# A minibinder against an Enterococcus YdhG-like protein

The surface that this binder covers, on a YdhG-like domain-containing protein from Enterococcus, is built from strands and their adjoining loops. Aromatic and aliphatic side chains form a nonpolar patch, bordered by charged groups, many of them lysines.

Target sequence: MDSLYHELTQIIEEELQEKGQVYTIGKFTGLGWLFPAEVAGVPKVSLKQYEKTVNLYFFPKENGEPLFPKYESVFKKSNMGKSCLRLKNLNAEKIAAIRALLKKV

Starting sequence of the 88-residue minibinder: NNKKEYKEVIKEIKKAVEKEEEDIKEIVKEELDEIIELINNEGSKEKILQVIDEILFYLIRALAIKGSKSLIDIIDLVDALYDLVESN

The binder lays helix 3 across the strands, while helix 2 meets the loop bearing target Lys82 and helix 4 reaches target Lys27. Each candidate is made from the parent sequence, meaning the best design so far, and is compared with it. All structures and outcomes here are computational predictions, with no experimental measurement behind them.

## Helix 2 and the target's Lys82 loop

The first candidate changes binder Ile27 to Pro, and predicted binding after this edit is weaker. Ile27 rests against target Phe59 and Lys82, whereas the proline variant cannot be placed reliably on the target. Proline lacks the backbone hydrogen that a helix uses for hydrogen bonding, so it may distort helix 2. Ile27 stays.

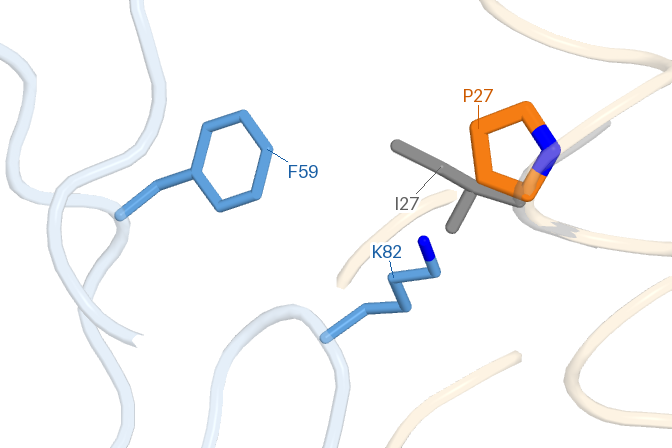
Binder Ile27 to Pro beside target Phe59 and Lys82, with the old side chain in gray, the new one in orange and target residues in blue. Here and below, any dashes link polar atoms that lie close in one sampled model; a bond that most other predictions lack is treated as absent in the text.

Against the parent sequence, binder Glu30 to Asp likely ties on predicted binding. Either acid touches target Lys82 and forms a salt bridge with it, suggesting that the flexible lysine can accommodate a shorter partner. The parent sequence is unchanged.

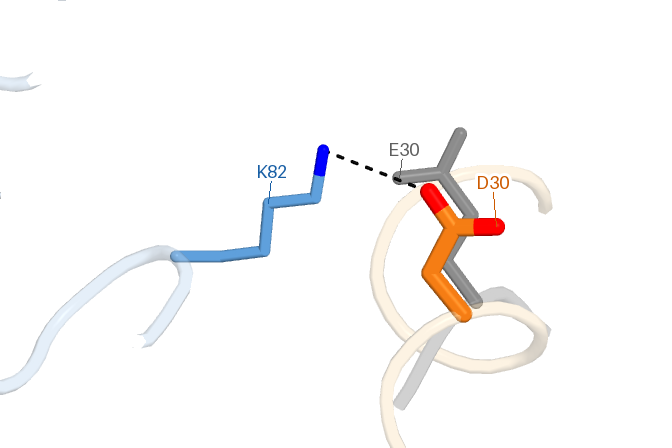
Binder Glu30 to Asp beside target Lys82.

## Helix 3 across the strands

Carrying Ile60 to Lys, the binder forms a modelled interaction with the target that is weaker than that of the parent sequence. Ile60 lies against target Ile25 and Val42, and no dependable arrangement emerges with lysine. The probable cost is bringing a charge, which prefers water, onto a nonpolar surface. The edit is dropped.

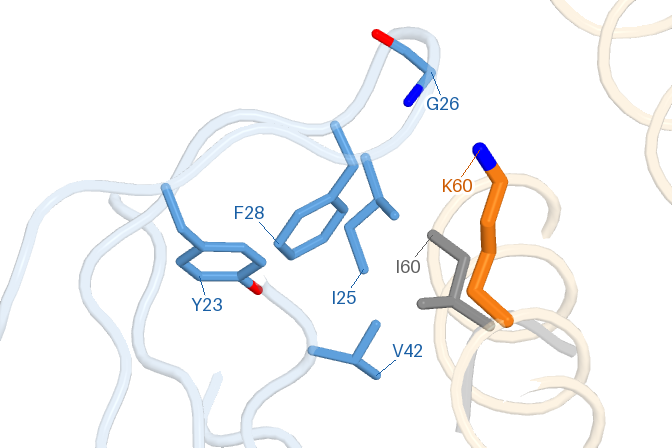
Binder Ile60 to Lys near target Tyr23, Ile25, Phe28 and Val42.

The next candidate combines binder Glu46 to Arg, Phe57 to Tyr and Asp83 to Ser, and computed binding is far weaker. In the parent sequence, Glu46 hydrogen-bonds to the backbone of target Glu51 and Lys52, Phe57 sits among target residues including Phe28, Tyr57 and Phe58, and Asp83 pairs with target Lys27. The new complex is too uncertain to interpret, and no single edit can be blamed. None is kept.

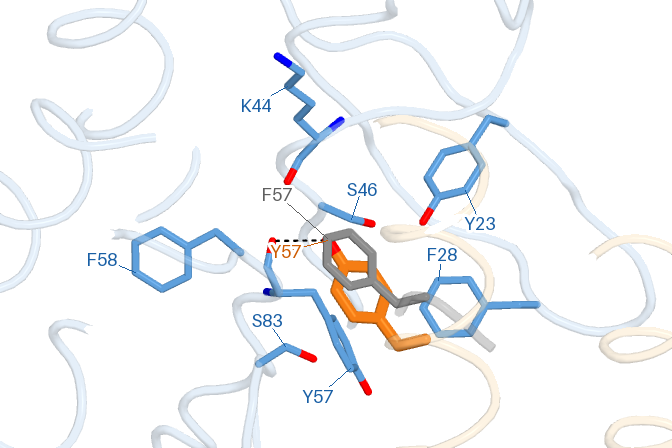
Binder Phe57 to Tyr among target Phe28, Lys44, Ser46, Tyr57 and Phe58.

Binder Phe57 to Leu likely wins against the parent sequence on predicted binding. Leucine keeps contact with target Phe28 and Tyr57 but gives up the ring's reach to Pro43, Lys44, Ser46, Phe58 and Ser83. Binder Leu56 also leaves target Lys27 and Phe28, and binder Arg61 leaves target Phe59, while binder Glu54 gains a hydrogen bond to target Ser83. A smaller side chain may let the helix settle more comfortably, even though it touches less. This candidate becomes the parent sequence.

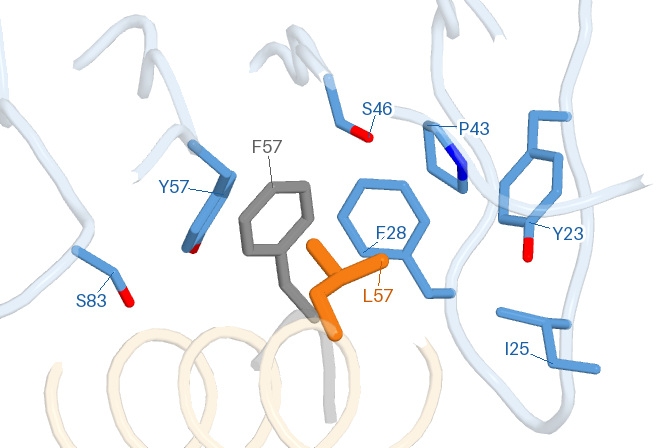
Binder Phe57 to Leu among target Phe28, Pro43, Ser46, Tyr57 and Ser83.

With Leu49 to Phe, the binder is predicted to hold the target more strongly than the parent sequence does. Neither side chain makes lasting contact with the target, so the contacts do not explain the gain. The ring might improve packing within the binder itself. Phe49 is carried forward.

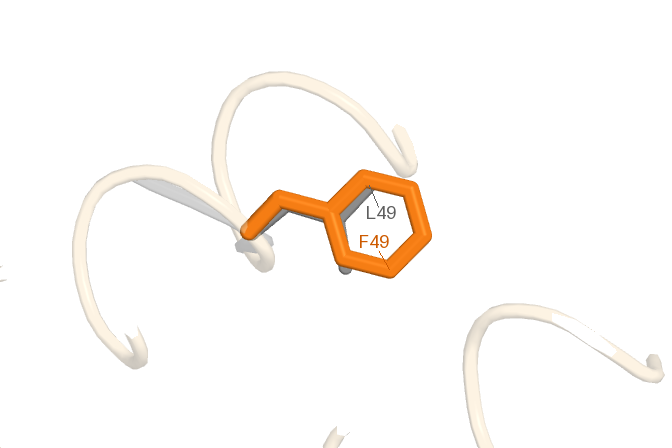
Binder Leu49 to Phe, with no target residue near enough to be drawn.

Modelled binding after binder Leu57 to Trp is weaker. The indole retains target Phe28 and Tyr57, reaches Pro43, Ser46, Phe58 and Ser83, and hydrogen-bonds to Ser46. Nearby, however, binder Leu56 loses target Ile25 and binder Ile60 loses target Val42. The bulky ring plausibly makes its own contacts at its neighbors' expense. Leu57 stays.

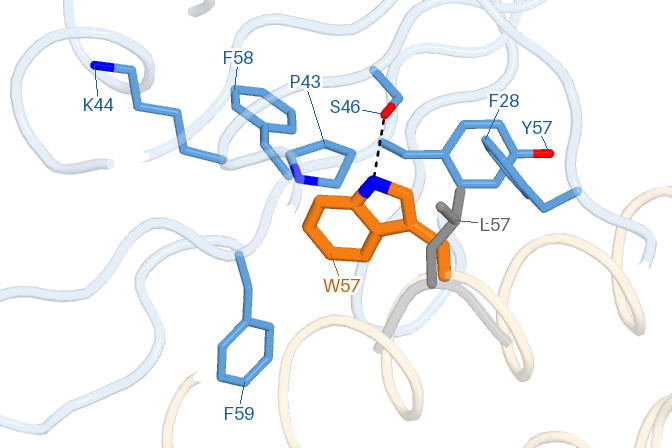
Binder Leu57 to Trp among target Phe28, Pro43, Ser46, Tyr57 and Phe58.

Against the parent sequence, binder Glu46 to Asp likely wins on computed binding. Both acids touch target Tyr50 and Glu51 and hydrogen-bond to the Glu51 backbone, and both lie near that residue's negative charge. What changes is that binder Gln50 now nestles against target Asn55. The shorter side chain may draw this end of the helix into a closer fit. Asp46 joins the parent sequence.

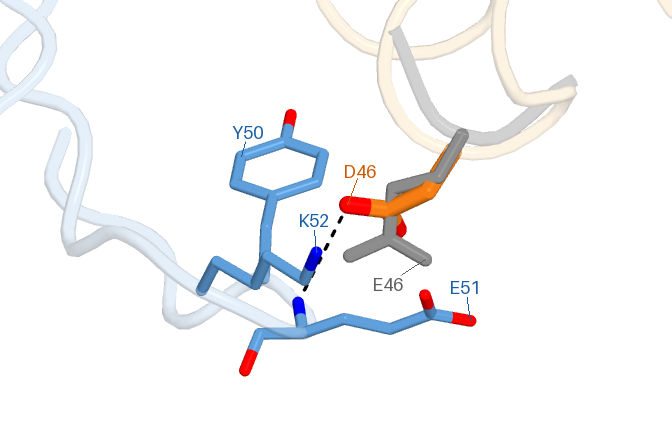
Binder Glu46 to Asp beside target Tyr50, Glu51 and Lys52.

Carrying Leu57 to Tyr, the binder forms a predicted interaction that is weaker than that of the parent sequence. Tyrosine keeps target Phe28 and Tyr57, adds Phe58 and Ser83, and hydrogen-bonds to the Lys44 backbone. Binder Asp53 gains contact with target Tyr57, while binder Leu56 shifts from target Ile25 to Lys27 and Phe28. As with tryptophan, a new hydrogen bond apparently does not repay the cost of fitting a ring. The edit is discarded.

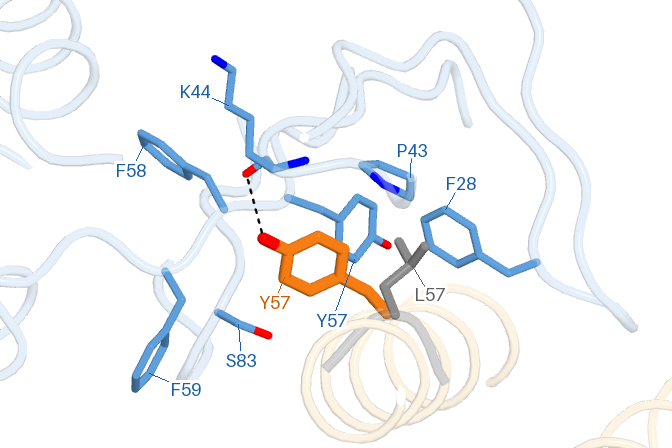
Binder Leu57 to Tyr among target Phe28, Lys44, Tyr57, Phe58 and Ser83.

## The flanks of the interface

Binder Asp23 to Glu, Lys29 to Ile and Glu30 to Asp come together in helix 2, and expected binding is stronger. Asp23 has no persistent partner on the target, but the longer Glu23 reaches target Phe59 and forms a salt bridge with Lys61. Binder position 29 stays out of steady contact, Asp30 preserves the bridge to target Lys82, and binder Ile65 gains contact with target Phe35. Since Glu30 to Asp made little difference alone, the new salt bridge is an attractive explanation, although an effect of Ile29 cannot be excluded. All three edits are carried forward.

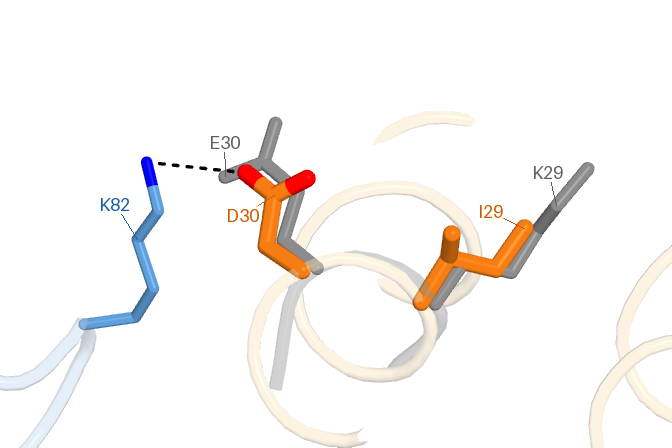
Binder Glu30 to Asp and Lys29 to Ile, shown with target Lys82.

Binder Ile60 to Phe likely ties with the parent sequence on modelled binding. The ring keeps contact with target Ile25 and extends to Gly26, while binder Glu34 gains a salt bridge to target Arg86. Taken with the lysine result, this suggests that nonpolar character matters more here than exact shape. Ile60 is retained.

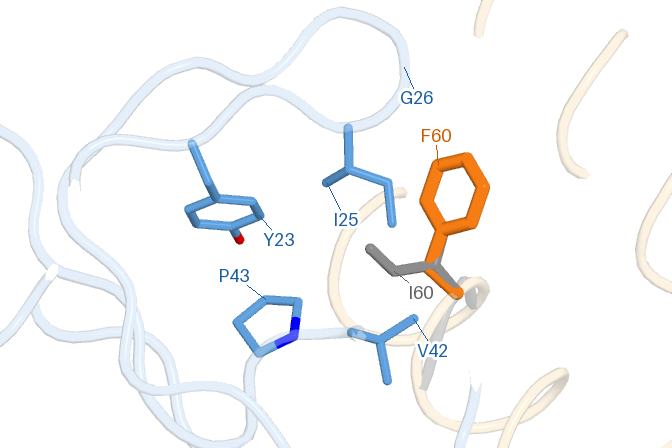
Binder Ile60 to Phe near target Ile25, Gly26 and Val42.

With Asp83 to Ser in helix 4, the binder forms a computed interaction that roughly matches that of the parent sequence. The salt bridge to target Lys27 gives way to a glancing contact. Salt bridges at the edge of an interface compete with water, which may be why this one seems dispensable. The parent sequence keeps Asp83.

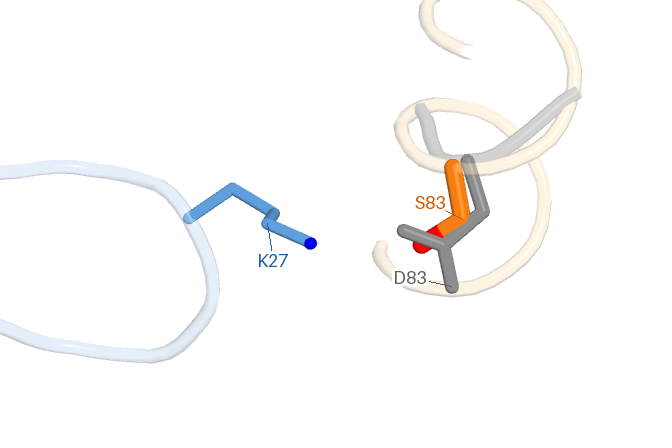
Binder Asp83 to Ser beside target Lys27.

## The central patch and its polar border

Predicted binding after binder Asp46 to Arg, Asp53 to Gly and Tyr58 to Phe is far weaker. In the parent sequence, Asp46 hydrogen-bonds to the backbone of target Glu51, Asp53 forms a salt bridge with target Lys48 and a hydrogen bond with Tyr50, and binder Tyr58 leans on target Phe59. The candidate yields no trustworthy bound structure. Losing the acids could remove polar anchors, and glycine could loosen the helix, but these effects cannot be separated. All three edits are dropped.

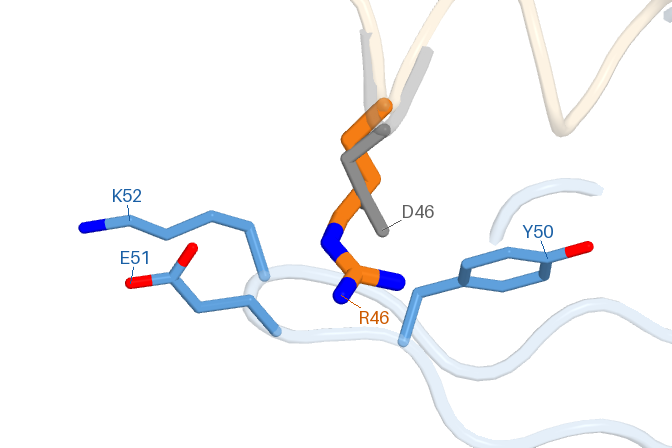
Binder Asp46 to Arg beside target Tyr50, Glu51 and Lys52.

Binder Leu57 to Tyr, now made alongside the revised helix 2, likely loses to the parent sequence on predicted binding. Beyond leucine's partners, the ring touches target Pro43, Phe58 and Ser83, and it again hydrogen-bonds to the Lys44 backbone. Binder Glu34 and Glu54 gain salt bridges to target Arg86 and binder Asp53 meets target Tyr57, but binder Gln50 loses its close fit against target Asn55. The repeated result supports the inference that a ring here disturbs how the helix sits. Leu57 remains.

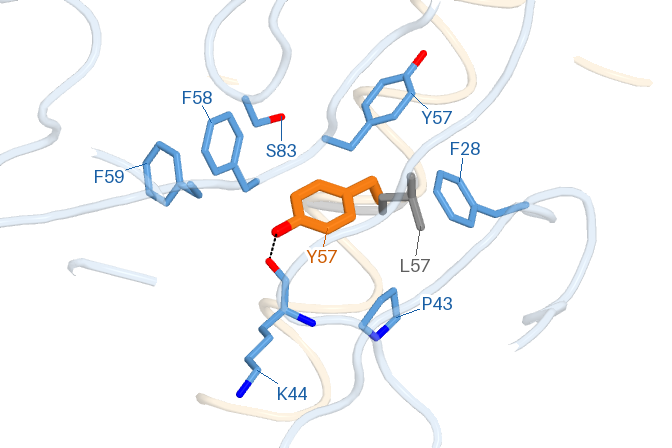
Binder Leu57 to Tyr among target Phe28, Pro43, Lys44, Tyr57, Phe58 and Ser83.

Carrying Glu54 to Asp, the binder is expected to engage the target about as strongly as the parent sequence does. Aspartate loses touch with target Gly81 but keeps Tyr57, Ser83 and Cys84, along with the hydrogen bonds to Lys82 and Ser83. Elsewhere, binder Glu34 pairs with target Arg86, binder Gln50 hydrogen-bonds to target Thr53, and binder Asp53 meets target Tyr57. Either acid seems able to hold this loop, and Glu54 stays.

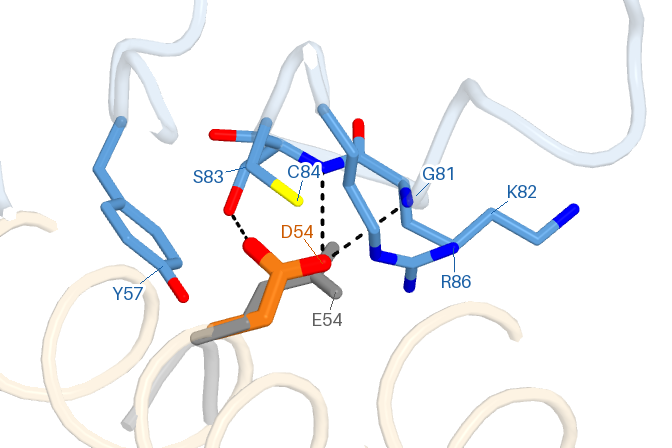
Binder Glu54 to Asp beside target Tyr57, Gly81, Lys82, Ser83 and Cys84.

Computed binding after binder Asp30 to Glu, Arg61 to Lys and Asp79 to Glu is about the same. Glu30 maintains the salt bridge to target Lys82. Binder Lys61 trades arginine's contact with target Phe35 for contact with Val42 and a hydrogen bond to the Lys44 backbone. Binder position 79 only grazes the target with either acid. These conservative edits may each be neutral or may offset one another, and they are not adopted.

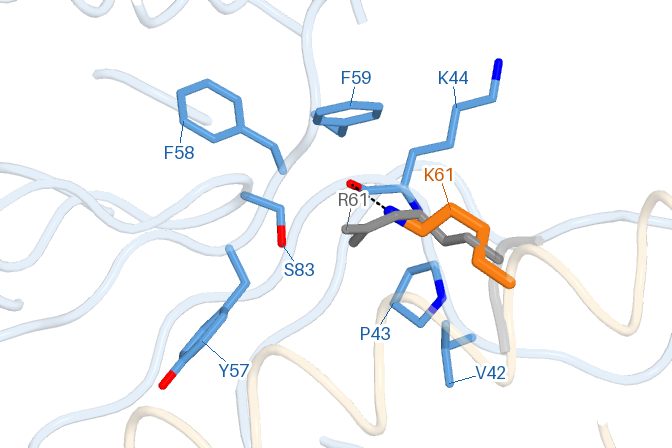
Binder Arg61 to Lys near target Val42, Pro43, Lys44 and Phe59.

## The whole interface

The best design overall carries Asp23 to Glu, Lys29 to Ile, Glu30 to Asp, Glu46 to Asp, Leu49 to Phe and Phe57 to Leu. Its predicted binding is far stronger than that of the starting design, and its interface is modelled with confidence.

Final sequence: NNKKEYKEVIKEIKKAVEKEEEEIKEIVIDELDEIIELINNEGSKDKIFQVIDEILLYLIRALAIKGSKSLIDIIDLVDALYDLVESN

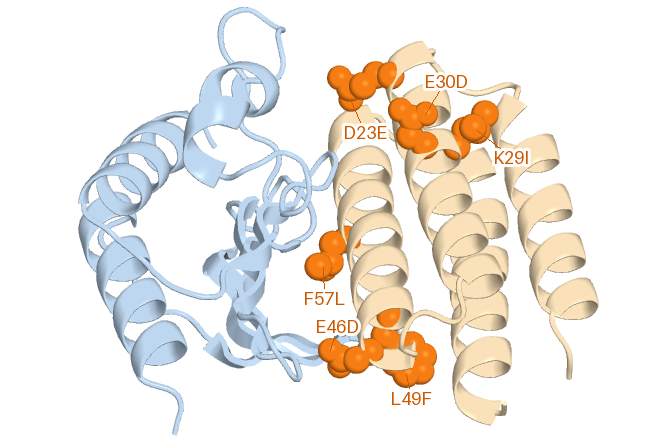
The final complex, with the target in pale blue, the binder in pale orange and the side chains that differ from the start as orange spheres.

## What this target wants from a binder

The predictions favor a helix 3 with a nonpolar face of moderate bulk. Binder position 57, against target Phe28 and Tyr57, does better with leucine than with phenylalanine, tyrosine or tryptophan. Binder position 60, against target Ile25, accepts isoleucine or phenylalanine. Away from the target, phenylalanine is preferred to leucine at position 49.

Around this face, the favored designs present acids. Aspartate is preferred at binder position 46, by the backbone of target Glu51. Binder Asp53 pairs with target Lys48, although it is never edited alone. Either acid serves at binder positions 30 and 54, by the target's Lys82 loop, and binder Glu23 reaches target Lys61 as part of a favorable group of edits. The salt bridge from binder position 83 appears optional.

The predictions disfavor proline at binder position 27, lysine at 60 and aromatic rings at 57, as well as both combinations that include arginine at 46. On this surface, a side chain that suits the fit of the whole helix appears to be worth more than one that touches more of the target.